Designing a minibinder against a Microbacteriaceae nucleotidyltransferase

A phenylalanine offers its aromatic ring midway along one strand of the target, a nucleotidyltransferase from Microbacteriaceae, with aspartates and arginines nearby. None of these binders has been made or assayed; every structure and outcome is computed.

Target sequence: MPQIIDTAVQVELSADGDPLAFVWDRFEHTIIGQPQAVFTRTRWWEDAGTPTRIDTELWRVDAARGGEDQHRYDLRHDADGTWVLSLDWG

Starting binder: SIARLKRRFRRELADALRYYDYEIVMRRNPRGDYVYNILAYGRYASYYYYIRLDPRMRLKRFERRRLN

Co-folded model of the target and the binder:
């Protein structure tokens, strides 16, 4: 069963905006392997008027601490600029 | 981010990435290719794109289909 983390993290980005590492639980986790990403733009409608467009990025990555403890993680980049470690798949 | 995609396909994707709602799935395959599957929801029609770039960013495949 994946572990729900849902914690804001600092993410190191490449020049193209791809995650390279994130800091969580006092350690830097280096992203390796073959990441997958979903980039979404949707209109968000609340019954109060003009819809707002919301951009999100969802990343599924393998990451390891010092080349060990490799896990697969979900990272989310929210429209407000925050990165969240959402899930640890083990 | 989608910066790489915007830069590489500025002409082909300009309307979709600027004006439409979208879902873009990017995967790296074992050979290091970038594979994009794009659903774009325009005002009157929806479109699907399939794009594959090799690791040197050369275009290997580009498809566009109207869905409705």
């Amino acid at each position: 069963m994946p572990q729900i983390i849902d914690t804001a993290v600092q993410v190191e980005l490449s020049a193209d905006g791809d995650p390279l590492a994130f800091v969580w639980d006092r350690f830097e986790h280096t992203i390796i392997g073959q990441p997958q990403a979903v980039f979404t733009r949707t209109r968000w409608w609340e019954d109060a008027g003009t819809p707002t467009r919301i951009d999100t990025e969802l990343w599924r990555v393998d990451a390891a601490r010092g080349g060990e403890d490799q896990h697969r993680y979900d990272l989310r980049h929210d429209a407000d600029g925050t990165w969240v470690l959402s899930l640890d798949w083990g | 981010s989608i910066a790489r995609l915007k830069r590489r396909f500025r002409r082909e994707l300009a309307d979709a990435l600027r004006y439409y709602d979208y879902e873009i799935v990017m995967r790296r395959n074992p050979r290091g290719d970038y594979v994009y599957n794009i659903l774009a929801y325009g005002r009157y029609a929806s479109y699907y794109y399939y794009i594959r770039l090799d690791p040197r960013m050369r275009l290997k495949r580009f498809e566009r289909r109207r869905l409705n």

The binder's first strand pairs with the target's strand from Gln36 to Arg41, and its first helix lies alongside. Swaps are always in the binder, and the partners they touch belong to the target.

The first trial combines R18E, D21E, I24M and N29D. Binder Arg18 hydrogen-bonds to Arg41 through its backbone, Asp21 forms a salt bridge with Arg43, Ile24 rests on Phe39, and Asn29 grazes Gln34. Is this an upgrade? No, it is a large predicted downgrade. Met24 keeps its contacts, but the longer Glu21 loses the salt bridge and its packing on Arg41, which may contribute.

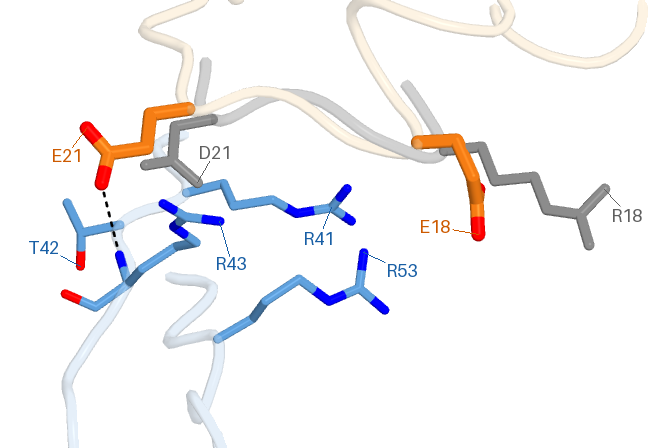
D21E and R18E near target Arg41, Thr42, Arg43 and Arg53, with old side chains gray, new ones orange and target residues blue. Throughout, dashed lines are the polar contacts of just the one model drawn; the text follows the consensus of the predictions, so the two can differ.

Next come S1E, I2R, A3V and R4Y. Binder Ser1 hydrogen-bonds to Asp16, Gly17 and Glu57, Ile2 touches Phe39, Ala3 brushes Asp16, and Arg4 pairs with Asp16 and Asp18. Should binding hold, rise or fall? It is expected to fall sharply. Arg2 and Val3 lean on Asp16, but Glu1 and Tyr4 find no steady partner. Losing the helix's salt bridges to this acidic loop probably hurts.

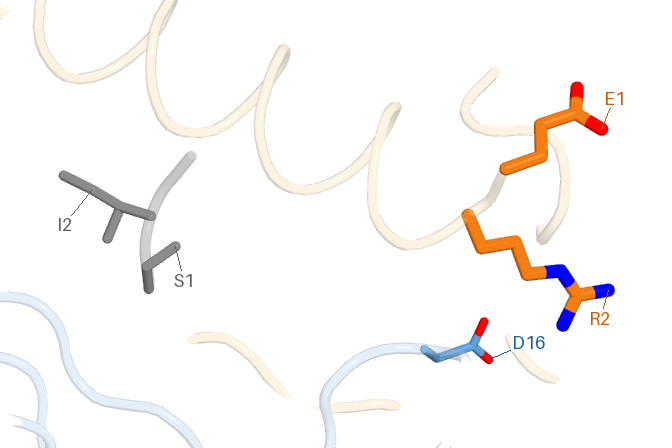
S1E and I2R near target Asp16, with the old binder laid onto the new pose.

Binder Tyr20 skims Arg41 and Arg53, Glu23 lies against Val38, and Met26 pairs with Ala37 while touching Trp59. Do Y20D, E23H and M26L weaken binding? Yes, greatly, by prediction. No reliable bound arrangement emerges, so the cause is unclear.

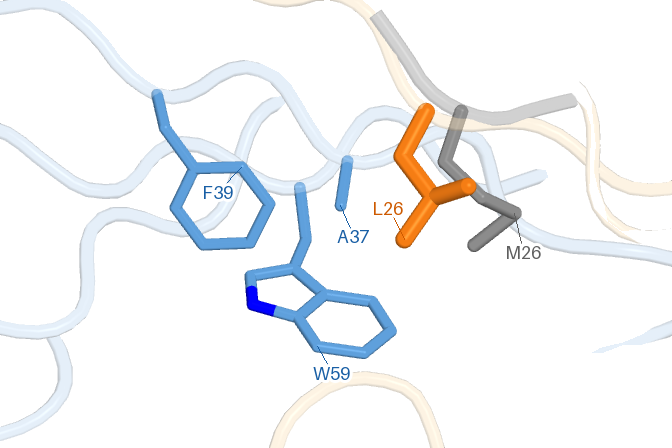
M26L beside target Ala37, Phe39 and Trp59.

S1K, Y22F, M26K and P30Q alter binder Ser1 at the acidic loop, Tyr22 across Phe39, Thr40 and Arg41, Met26 at Trp59, and Pro30 close to Gln34. Is this an upgrade? No, the modelled downgrade is steep, and the binder's placement becomes uncertain. A charged lysine may suit methionine's greasy surroundings poorly.

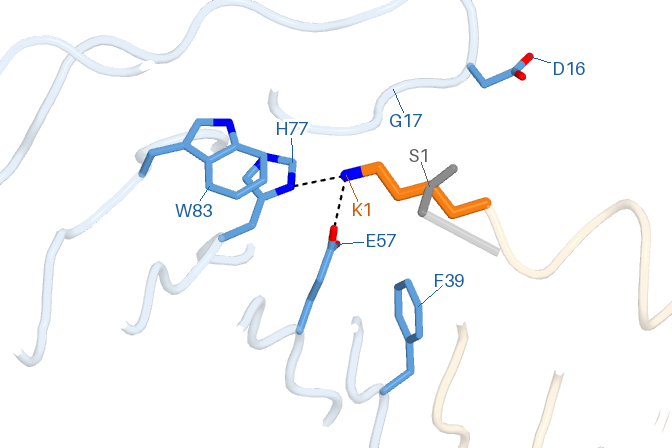
S1K with target Asp16, Gly17, Phe39, Glu57, His77 and Trp83.

Y19D changes a binder loop residue whose backbone bonds to Arg53, and E23V changes the strand residue on Val38. Will the pair keep, gain or lose binding? A gain is predicted, and this becomes the current lead. Asp19's backbone bonds to Arg43, while Val23 only brushes Val38, Phe39 and Thr40. Valine's preference for strands may help, as may an acid near the target's arginines.

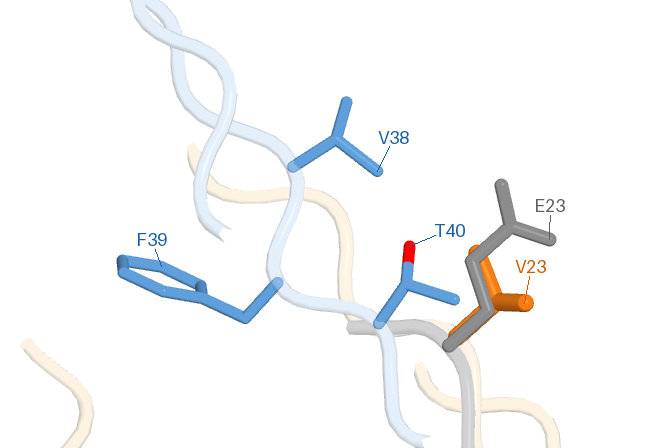
E23V beside target Val38, Phe39 and Thr40.

Binder Lys6 has no steady partner, and Arg27 grazes Pro35 and Gln36. Do K6R and R27V weaken binding? No, predicted binding looks about the same, and neither is kept. Val27 settles against Gln36, but Arg6 lies near the like-charged Arg41, so small effects may cancel.

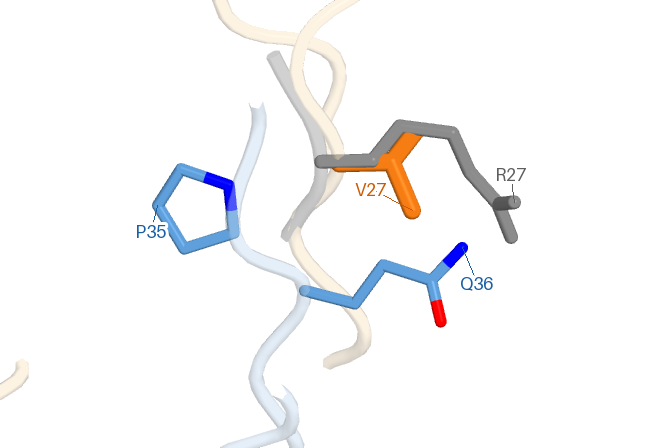
R27V beside target Pro35 and Gln36.

L17K changes a binder helix residue whose backbone bonds to Arg41, and M26Q changes the methionine on Trp59. Is this an upgrade? No, it is a major computed downgrade. Lys17 loses that bond, and Gln26 stays paired with Ala37 but leaves Trp59 for Phe39. Charge repulsion and lost hydrophobic packing are both plausible causes.

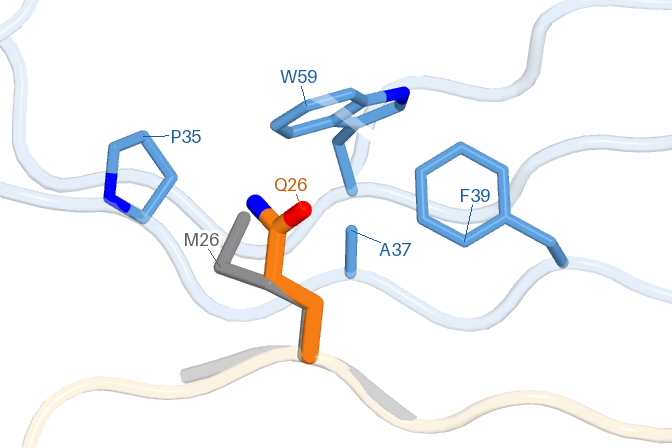
M26Q among target Pro35, Ala37, Phe39 and Trp59.

L5K, K6R and Y34F alter two binder helix positions and one in the second strand, none in steady contact. Should binding hold, rise or fall? It is expected to rise, and all three join the current lead. Arg6 now bonds to Asp16's backbone and forms a salt bridge with Asp18. Binder Ile2 and Ala3 meet Asp16, Arg10 reaches Phe39, and Ser1 lets go. Lys5 and Phe34 remain off the interface, but since K6R brought no gain earlier, they may help reposition the helix.

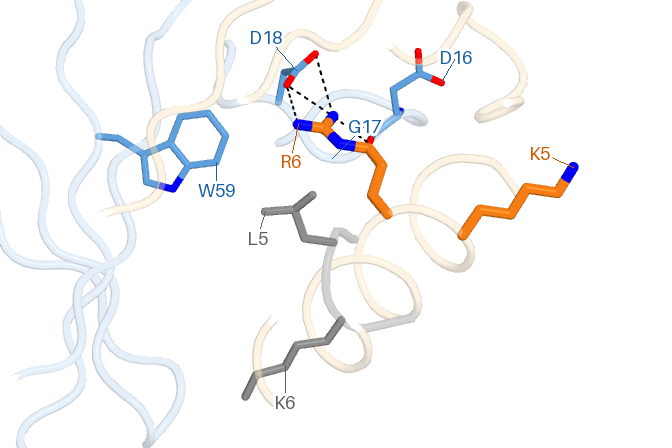
K6R and L5K with target Asp16, Gly17, Asp18 and Trp59, the old binder laid onto the new pose.

Binder Tyr22 now touches Thr40 and Arg41, Arg27 skims Pro35 and Gln36, and Glu12 and Glu63 have no steady partners. Do E12M, Y22F, R27V and E63R weaken binding? No, they are predicted to strengthen it, and all are carried forward. Phe22 adds packing on Phe39, while binder Ala14 gains Thr52, Ile54 and a backbone bond to Arg41. Met12 and Arg63 stay clear, and Val27 makes only slight contact. Dropping the hydroxyl may let helix and ring sit closer to the target, though no swap is isolated.

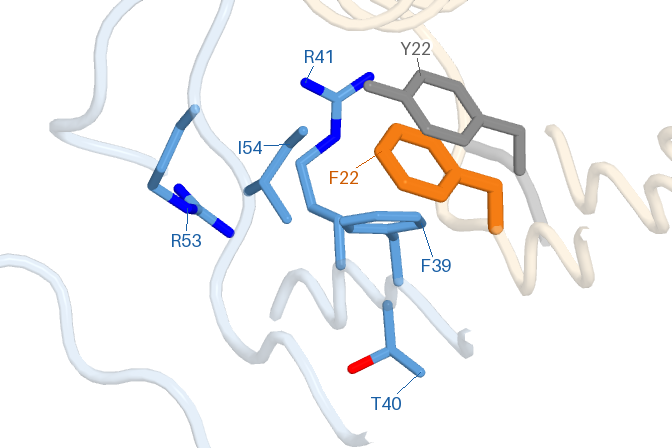
Y22F among target Phe39, Thr40, Arg41, Arg53 and Ile54.

In the current lead, binder Arg6 and Arg28 both grip the Asp16 and Asp18 loop, and Ile24 covers Phe39. Are R6E, I24D and R28K an upgrade? No, the predicted downgrade is severe, with no dependable docking. An acid facing aspartates and another against an aromatic ring are likely liabilities.

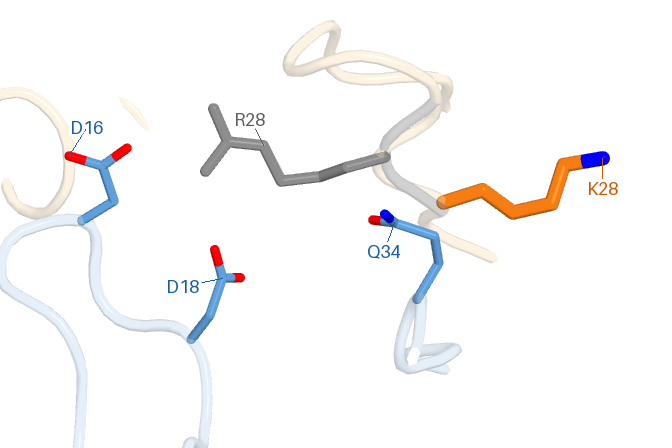
R28K near target Asp16, Asp18 and Gln34, with the variant laid onto the earlier design's pose.

D15Y changes a binder helix residue bonded backbone to backbone with Pro51, and F22D changes the ring spanning Phe39 to Arg41. Will they keep, gain or lose binding? A heavy loss is expected, and the complex cannot be modelled with confidence. Aspartate probably cannot replace the ring's broad nonpolar surface.

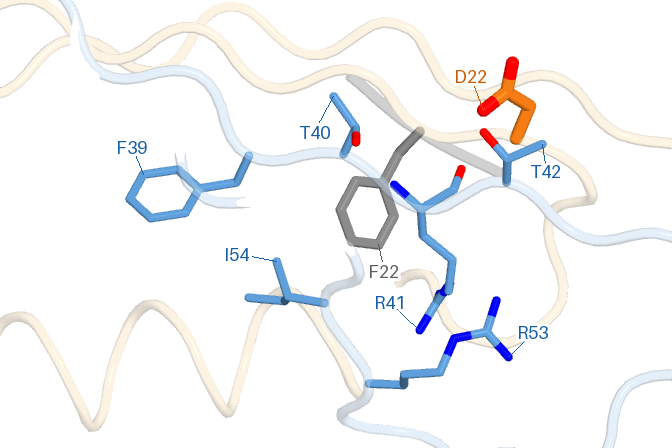
F22D amid target Phe39, Thr40, Arg41, Thr42, Arg53 and Ile54, with the variant laid onto the earlier design's pose.

Binder Arg10 lies on Phe39, and Asp15 bonds to Pro51. Do R10K and D15P weaken binding? Yes, the computed drop is large. Lys10 keeps Phe39 and even adds a salt bridge to Asp18. Pro15 touches Pro51 and Thr52 but lacks the amide hydrogen for the old bond, and it may also distort the helix.

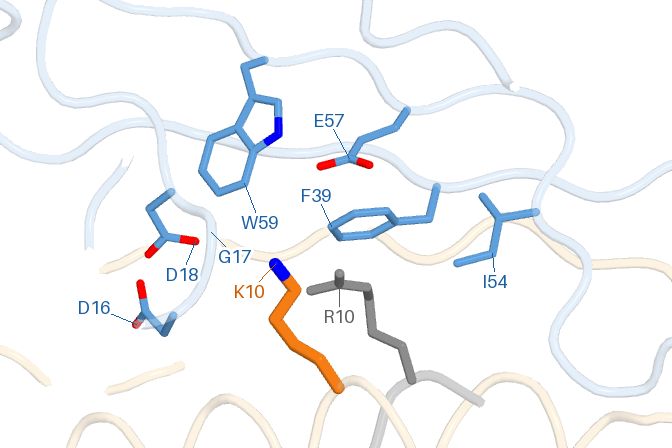
R10K with target Asp16, Gly17, Asp18, Phe39, Ile54, Glu57 and Trp59.

R10M, L17A, R18W and F22L change the binder residues at Phe39, Arg41, Pro51 and the Phe39 to Arg41 stretch, respectively. Is this an upgrade? No, it is a predicted downgrade. Met10 adds Ile54 and Ala17 keeps its backbone bond, but Trp18 leaves Pro51 and Leu22 loses Phe39 and Thr40. Leucine may be too small to stand in for the ring.

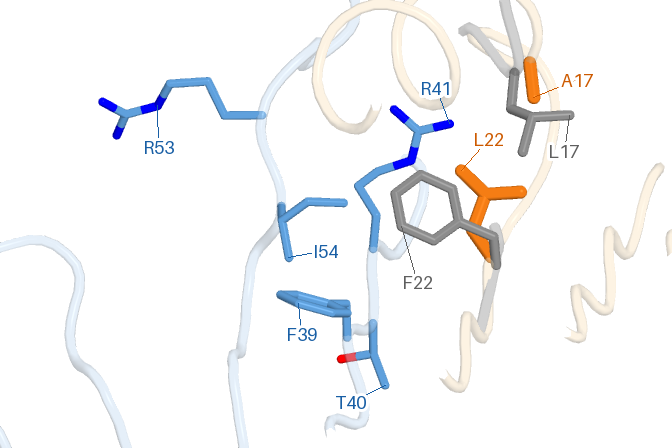
F22L and L17A beside target Phe39, Thr40, Arg41, Arg53 and Ile54.

R6Y, R10S, R18I and I24L replace binder arginines at the acidic loop, Phe39 and Pro51, plus the isoleucine on Phe39. Should binding hold, rise or fall? It is expected to fall steeply, with no trustworthy placement. Disturbing a salt bridge and the cover over Phe39 together may be too much.

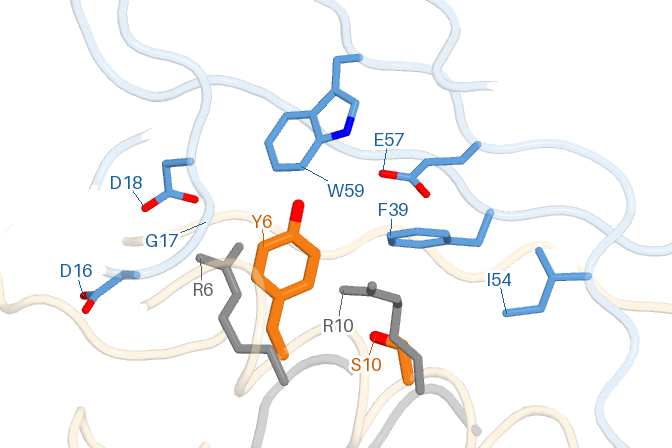
R6Y and R10S near target Asp16, Gly17, Asp18, Phe39, Ile54, Glu57 and Trp59, with the variant laid onto the earlier design's pose.

Binder Val23 now rests on Thr40, next to Ile24 on Phe39. Do V23A and I24T weaken binding? Yes, according to the prediction. Thr24 retains its contacts, but Ala23 hardly reaches the target, and binder Ala14 slips off Thr52 and Ile54. Smaller, less hydrophobic side chains probably loosen the fit, despite new salt bridges elsewhere.

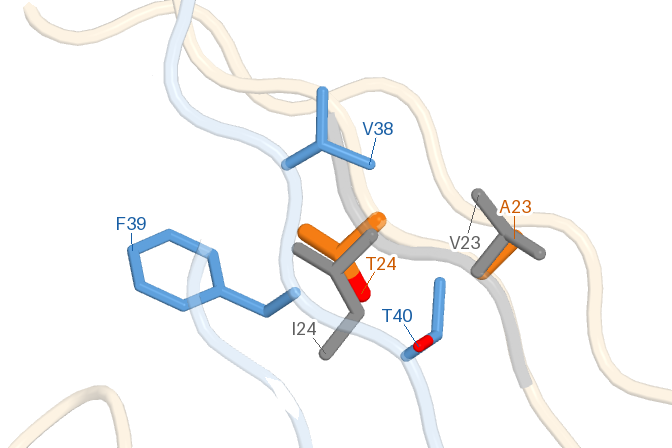
I24T and V23A along target Val38, Phe39 and Thr40.

Binder Arg6 holds the acidic loop, Leu17 bonds to Arg41, Ile24 covers Phe39, and the binder's own Arg43 has no steady partner. Are R6N, L17F, I24V and R43L an upgrade? No, they make a large modelled downgrade. Phe17 and Val24 preserve their contacts and Leu43 stays clear, but Asn6 merely brushes Asp18, making the lost salt bridge a likely contributor.

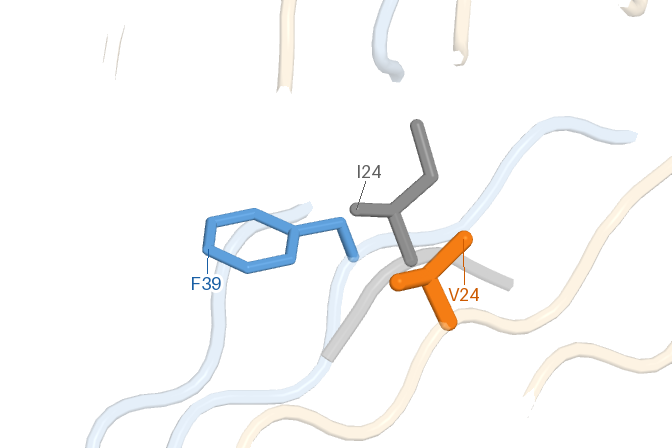
I24V beside target Phe39.

The best design overall carries L5K, K6R, E12M, Y19D, Y22F, E23V, R27V, Y34F and E63R. It is predicted to bind far better than the start, with a confidently modelled interface.

Final binder: SIARKRRRFRRMLADALRDYDFVIVMVRNPRGDFVYNILAYGRYASYYYYIRLDPRMRLKRFRRRRLN

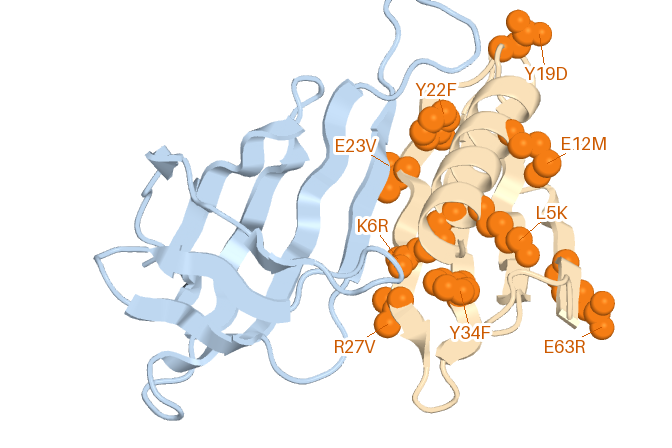
The final complex, with the target pale blue, the binder pale orange and side chains that differ from the start as orange spheres.

The predictions favor a binder strand whose positions 22, 24 and 26 pair backbone to backbone with target Arg41, Phe39 and Ala37. Its side chains are best hydrophobic: an aromatic ring at 22, valine at 23, isoleucine at 24 over Phe39, and methionine at 26 against Trp59. Binder arginines at 6 and 28 suit target Asp16 and Asp18, while Arg10 covers Phe39. Binder Ala14 fits against Thr52 and Ile54, backbone groups at 14, 17 and 20 hold Arg41, and Asp21 sits by target Arg43. Because swaps always came in groups, each preference is an inference. The predictions argue against charged or polar replacements at binder positions 22, 24 and 26, losing the positive charge facing the acidic loop, lysine at 17 beside Arg41, and proline at 15 in the helix.